Engineer: The target is a metallophosphoesterase family protein from Bacillaceae, with this sequence: MKRTLVISDIHGCYDEFVKLLYLAKYSPSEDQLILLGDYIDRGKDSKKVIEKVMELVSNGAIALRGNHDDWLLCFLADPEMTTSYLAEGVGGFNTLISYLGLDYLKKESKIQSVVKRMKKEYNSHIQFLLNLPYYHETKDYIFVHAGINPFISDWKTDISNLSWIRWDFINSPIRNVVQTVVFGHTTCRTIHNSNEIWLSDDKIGIDGACCFGGQLNCLEITDKEINQYHVSNDNWEGLNGSPMPRLSAV

The starting design is a 64-residue minibinder: DDDDDDDDDEYYKFELFERAEDKLFRKATKEGASMKEFNRAMRIVFRAYDEDIEKLKEFLKALD

Here is the predicted structure of the unmutated complex.
Amino acid sequence: MKRTLVISDIHGCYDEFVKLLYLAKYSPSEDQLILLGDYIDRGKDSKKVIEKVMELVSNGAIALRGNHDDWLLCFLADPEMTTSYLAEGVGGFNTLISYLGLDYLKKESKIQSVVKRMKKEYNSHIQFLLNLPYYHETKDYIFVHAGINPFISDWKTDISNLSWIRWDFINSPIRNVVQTVVFGHTTCRTIHNSNEIWLSDDKIGIDGACCFGGQLNCLEITDKEINQYHVSNDNWEGLNGSPMPRLSAV
Amino acid sequence: DDDDDDDDDEYYKFELFERAEDKLFRKATKEGASMKEFNRAMRIVFRAYDEDIEKLKEFLKALD
Repeated sequence: MKRTLVISDIHGCYDEFVKLLYLAKYSPSEDQLILLGDYIDRGKDSKKVIEKVMELVSNGAIALRGNHDDWLLCFLADPEMTTSYLAEGVGGFNTLISYLGLDYLKKESKIQSVVKRMKKEYNSHIQFLLNLPYYHETKDYIFVHAGINPFISDWKTDISNLSWIRWDFINSPIRNVVQTVVFGHTTCRTIHNSNEIWLSDDKIGIDGACCFGGQLNCLEITDKEINQYHVSNDNWEGLNGSPMPRLSAV
Repeated sequence: DDDDDDDDDEYYKFELFERAEDKLFRKATKEGASMKEFNRAMRIVFRAYDEDIEKLKEFLKALD
């Protein structure tokens, strides 16, 4: 009987992610690992995180798509319409640094050249992200990046809410499904003033704000109980630690 | 030690950003807007985030 391990919103925190897997004693033969999305942006090691996630999925882990994963895909598909991806609050520029290096990005003046290089050199990563599902459903649980629309029976077709919903989901009793919903996206600190996992009757929030100096949480589900592990991000230096080079559409 | 205040300020700024994002997302979904229209509207929030926290607070109040 497999235990289930759930991690979310890694946001480029590779060292914390690897430490957390070690702390939980993750074993692909004994555990179902489920990753809820937002592997990239903000933190410094987004490329390494994606490489690790691809390895874990090849060994049986389930990886879901978060809104930041979609943002990168939108940026690569239509950079002129998605220049907001490079904004400091989104942290997409840190993802580009992790793939292409800061020296290259400082010298390169054209967004289209950056996008072309990403598509040429990292097509396998792009295809991996494009194929990620938005949810995973079991008898007792729904795993999803952000949540579900709690006001409709056909929540699976409301794709944008699966990766973007916040307070309409968090503040509403879940009456349209029988499962407990496990989610990230909205940080636990924002929900209950603690980076620890938020437990309620119908929802479990696990985003510990690791990329903001909080912690990376792992939810453990067994037949008998729910437990948790975490790794603190003690080395956080803030989002404004690196200057952003200027890129242009033309 | 001395950087602890900066960390709290940056997280609070992000909290305001998330509240603005959520209000815009809820408005867009009620109006049947596309995700492209939502992302276009979010440019204002991103600009306010990049400039300073007081502009973000003003924008958030305007959404009420």

How does it sit?

Analyst: The structures are models, and every call on whether a change strengthens, weakens or preserves binding is computed rather than measured. Two binder helices meet the target. On helix 1, Y11 and F14 lie against the target's F212, while E18 and E21 form salt bridges with its R166. The binder's F25, M35 and F38 gather around the target's W164. Further along helix 2, F46 rests on the target's W71, S84, A87 and V90.

Engineer: Say what E10Q does to the interaction with the target.

Analyst: Nothing notable; the interaction is predicted to hold. On helix 1, E10 lies against the target's W236, G238 and L239 and hydrogen-bonds to the L239 backbone. Glutamine keeps no consistent contact, so those interactions seem to contribute little. The starting design remains the current lead.

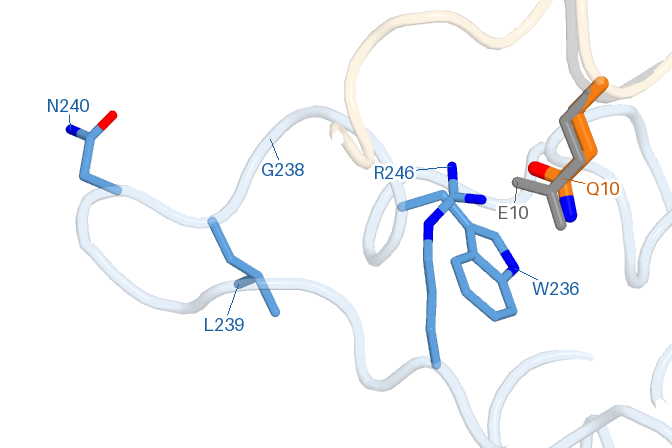
E10Q near the target's W236, G238 and L239, with the old side chain gray, the new one orange and target residues blue. These views use one predicted model apiece and draw its polar contacts as dashes; some don't hold up in repeat predictions, and the text doesn't count them.

Engineer: Tell me what R26Y does to affinity for the target.

Analyst: It lowers predicted affinity sharply, so R26 stays. This helix 1 arginine sits against the target's D168, a natural partner for a positive side chain. Losing that charge match may matter, but the variant has no reliably placed complex, so I can't say what tyrosine touches.

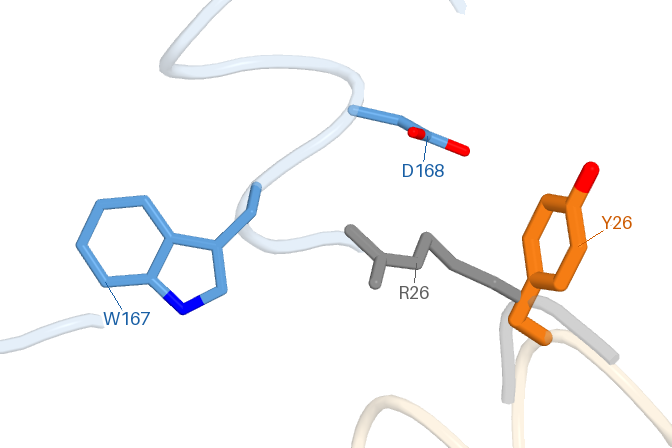
R26Y beside the target's W167 and D168.

Engineer: Would N39L help or hurt the interaction?

Analyst: Help, and greatly, according to the prediction. On helix 2, N39 only grazes the target's W71. Leucine nestles among W71, C74, T82 and W164, with a backbone hydrogen bond to S84. A nonpolar side chain probably suits this largely hydrophobic pocket better than an amide does.

The binder also shifts. Its K36 gains a salt bridge with the target's D78 and its R40 meets M81, while its Y11 loses a hydrogen bond to T187. This variant becomes the current lead.

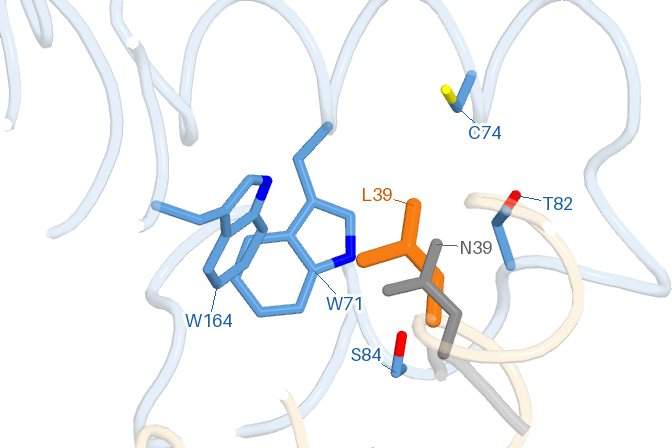
N39L among the target's W71, C74, T82, S84 and W164.

Engineer: Is complex formation favoured or disfavoured by E18K?

Analyst: Strongly disfavoured in the model. Lysine still touches the target's R166, but the salt bridge is gone, a positive charge now sits near both R166 and R42, and the binder moves. Swapping attraction for repulsion is the likely cause. E18 stays.

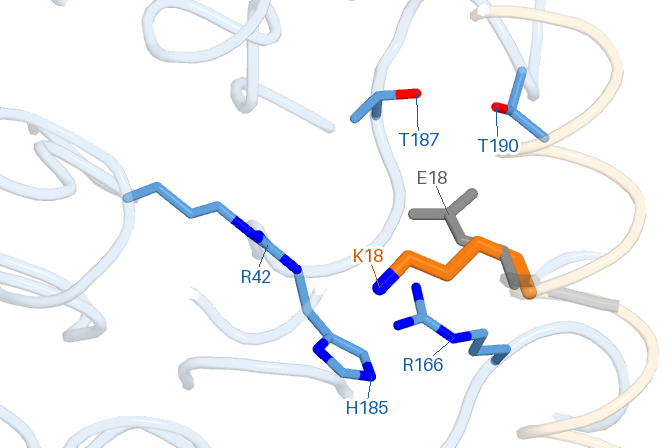
E18K with the target's R42, R166, H185, T187 and T190.

Engineer: What's the verdict on E10Y, E18L, F25Y and F38M together?

Analyst: Unfavourable, with much weaker predicted binding. Y10 gains contact with the target's F212 and W236, Y25 adds hydrogen bonds to S160 and N161, and M38 lies against W164 as phenylalanine did. L18, however, gives up the R166 salt bridge. The binder shifts too, and its L39 loses the target's T82.

The missing bridge is a plausible culprit, given E18K, but four simultaneous substitutions leave the blame unsettled. None is kept.

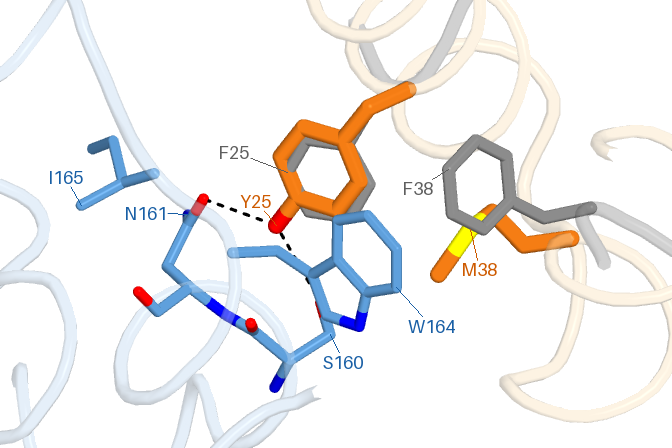
F25Y and F38M near the target's S160, N161, W164 and I165.

Engineer: Can you tell me whether F17E improves or worsens binding?

Analyst: It is predicted to worsen it severely. F17, on helix 1, only brushes the target's R42, and the glutamate variant yields no trustworthy binding arrangement. So light a contact doesn't explain the loss. The ring may support the binder's own fold, though that is a guess. F17 stays.

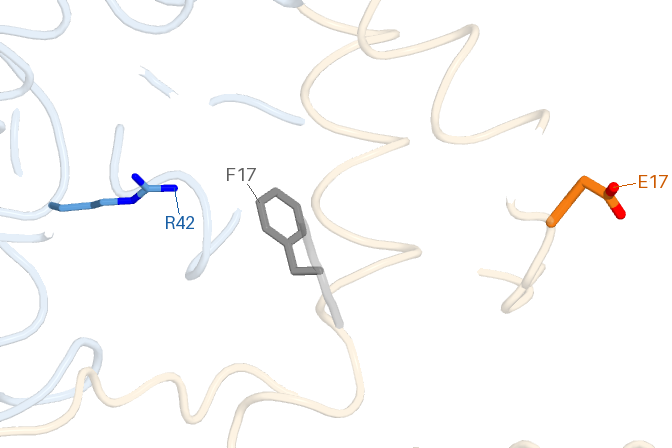
F17E near the target's R42, with the variant laid onto the earlier design's pose.

Engineer: What does F46L do to the interaction?

Analyst: It tightens the modelled interaction. In the current lead, F46 contacts the target's W71, A87, G89 and V90. Leucine keeps all four and adds S84. I infer that a smaller, branched hydrophobic side chain fits this patch more comfortably than the flat ring. The variant becomes the current lead.

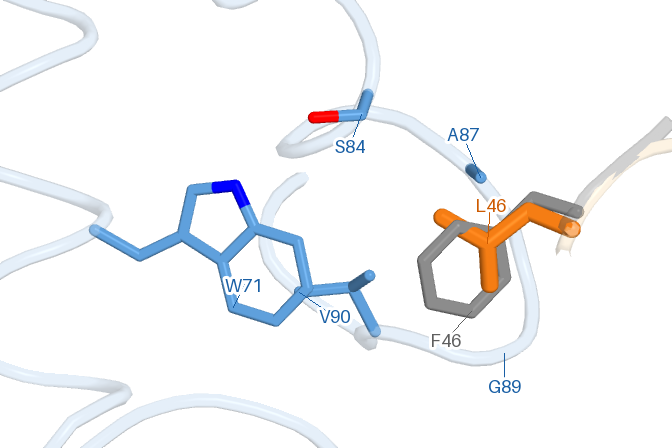
F46L against the target's W71, S84, A87, G89 and V90.

Engineer: And what does T29K do to affinity?

Analyst: It leaves predicted affinity about the same. T29, on helix 1, has no lasting contact with the target, whereas lysine reaches D158 for a salt bridge and S160 for a hydrogen bond. Such polar pairings may barely repay the cost of displacing water and restraining a flexible side chain. It isn't carried forward.

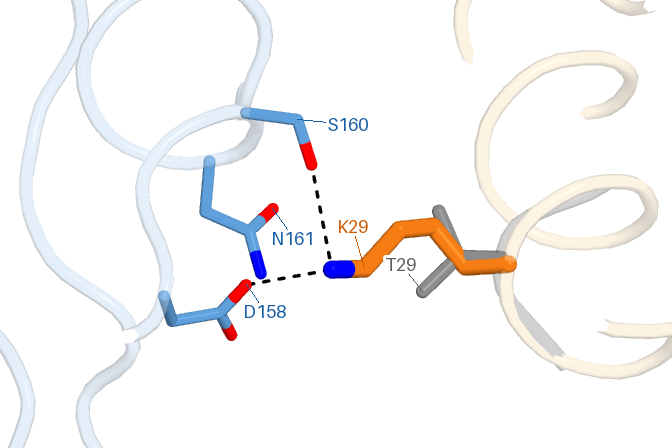
T29K near the target's D158, S160 and N161.

Engineer: Would Y11W, R43I, D50E and L60I together help or hurt?

Analyst: They are expected to help. Y11 hydrogen-bonds to the target's T187 and T190 and touches R189. Tryptophan trades those bonds for broader packing across T187, R189, A209 and F212. On helix 2, I43 touches the target's S84, as arginine did. The longer E50 rests against the target's E88 and hydrogen-bonds to its backbone, although the two negative charges remain close. I60, on helix 3, stays clear of the target, like the leucine before it.

The larger ring and the new backbone bond could both contribute, but neither is isolated. All four substitutions enter the current lead.

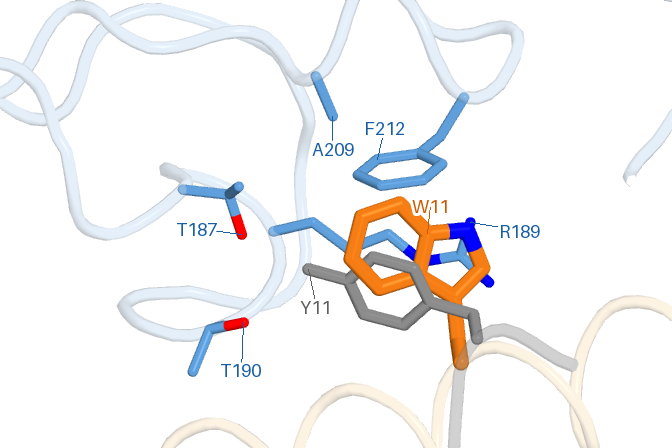
Y11W among the target's T187, R189, T190, A209 and F212.

Engineer: Does L39D favour or disfavour complex formation?

Analyst: It heavily disfavours it in the prediction. Aspartate hydrogen-bonds to the target's T83 and S84 and touches M81 and T82, but abandons W71, C74 and W164. The binder's I43 gains T83, while its M35 loses S160 and W164 and its K36 stops resting against D78. The added hydrogen bonds apparently can't replace a filled hydrophobic pocket. L39 stays.

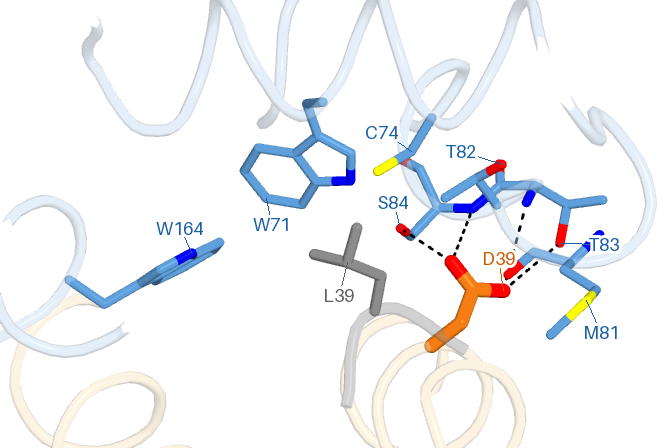
L39D with the target's W71, C74, M81, T82, T83, S84 and W164.

Engineer: What's the verdict on E10Q, this time in the current lead?

Analyst: Neutral, with predicted binding essentially unchanged. Here E10 only skims the target's W236, and glutamine makes no regular contact. There seems little to lose, and the current lead keeps E10.

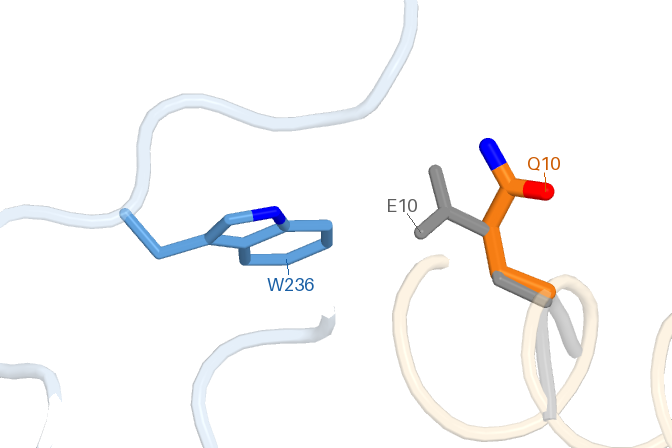
E10Q beside the target's W236.

Engineer: Do W11D, F14V, L39Y and L46H together improve or worsen binding?

Analyst: They worsen computed binding by a wide margin. D11 forms a salt bridge with the target's R189 but loses tryptophan's contacts with T187, A209 and F212. V14 still touches F212. Y39 keeps leucine's contacts and adds a hydrogen bond to W164, while H46 loses W71 and S84. Elsewhere, the binder's E10 settles against the target's W236 and its K36 leaves M81.

Reduced hydrophobic packing at 11 and 46 could account for the result, but no single substitution can be blamed, including the tyrosine. The set is dropped.

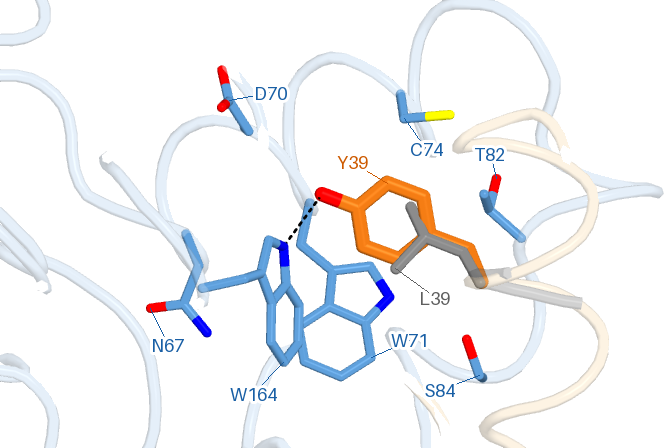
L39Y amid the target's N67, D70, W71, C74, T82, S84 and W164.

Engineer: Say what D5T does to the interaction.

Analyst: Very little, by the prediction. Position 5 lies in the binder's acidic N-terminal loop, and neither side chain engages the target consistently, which fits the neutral result. The current lead is unchanged.

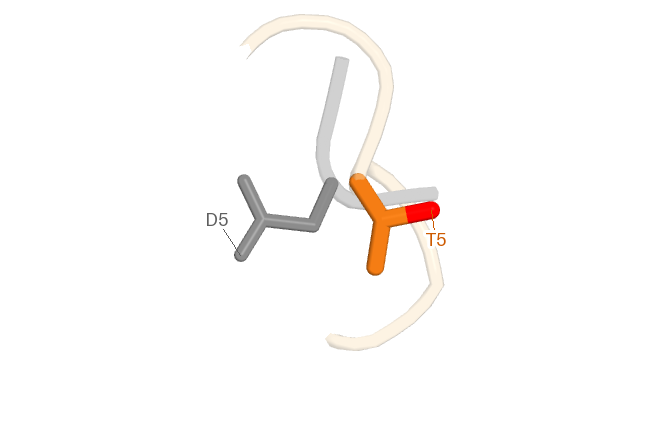
D5T, with no target residue close enough to be drawn.

Engineer: Tell me what E50Y does to affinity.

Analyst: It lowers the expected affinity. Tyrosine removes the like-charge pairing with the target's E88, but it also loses the backbone hydrogen bond and hardly reaches that residue. Glutamate's bond and close fit seem to outweigh the repulsion, so E50 stays.

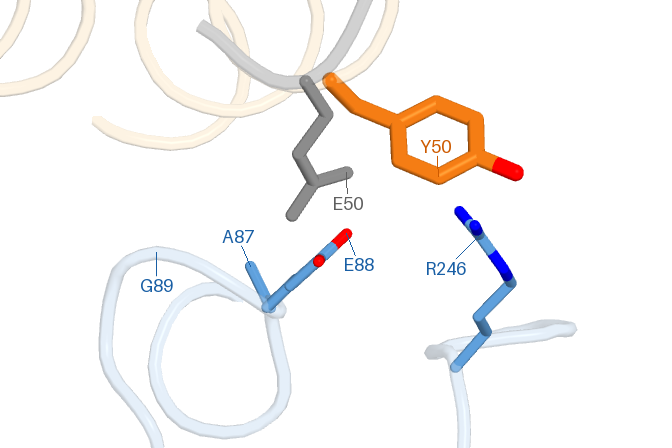
E50Y near the target's A87, E88, G89 and R246.

Engineer: Would D7T help or hurt?

Analyst: Neither, really, in the model. Early in helix 1, D7 has only glancing contact with the target's R189 and W236, and threonine has none that persists. This edge of the interface appears to carry little weight. The substitution isn't kept.

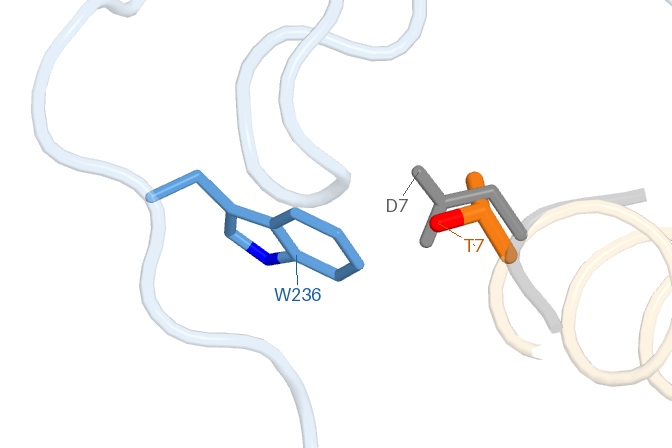
D7T near the target's W236.

Engineer: Is complex formation favoured or disfavoured by Y49D?

Analyst: Disfavoured, the prediction says. On helix 2, Y49 lies over the target's G89, where the lack of a side chain lets a ring approach the backbone. Aspartate loses that contact, and the binder's L46 also loses W71. The tyrosine may therefore help seat this stretch of helix, and it stays.

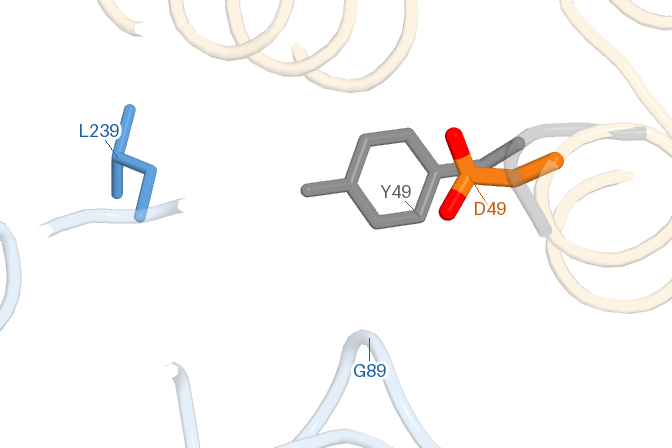
Y49D with the target's G89 and L239.

Engineer: Which design comes out best overall?

Analyst: The one carrying Y11W, N39L, R43I, F46L, D50E and L60I. It is predicted to bind far better than the starting design, with a confidently modelled interface. Its sequence is: DDDDDDDDDEWYKFELFERAEDKLFRKATKEGASMKEFLRAMIIVLRAYEEDIEKLKEFIKALD

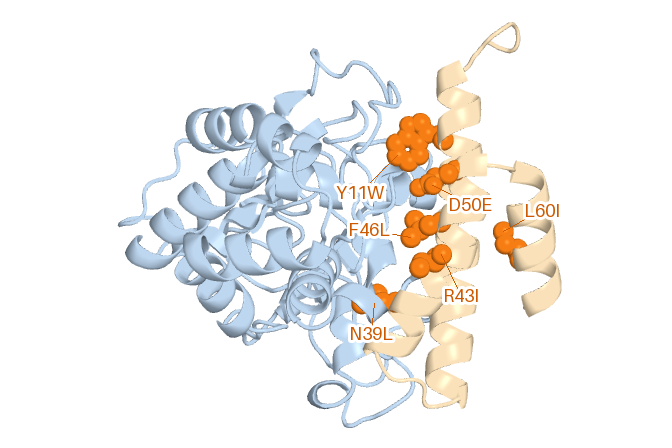
The whole final complex, with the target pale blue, the binder pale orange and side chains that differ from the start as orange spheres.

Engineer: So what does this target want from a binder?

Analyst: The predictions favour hydrophobic packing along helix 2: leucine at binder position 39, in the pocket of the target's W71, C74 and W164, leucine at 46 against W71 and V90, and tyrosine at 49 over G89. The binder's F25, M35 and F38 cover W164, while W11 and F14 cover F212, though their individual contributions are untested.

Around that packing, they favour glutamate at 18 facing the target's R166, arginine at 26 facing D168, and glutamate at 50 reaching the E88 backbone. Phenylalanine at 17 appears worth keeping despite its light contact. Binder positions 5, 7, 10 and 29 tolerate the single substitutions tried, without clear gain.

The predictions argue against a positive charge at 18, aspartate at 39 or 49, glutamate at 17, and tyrosine at 26 or 50. They also caution against trading hydrophobic contact in the target's W71 pocket for extra hydrogen bonds.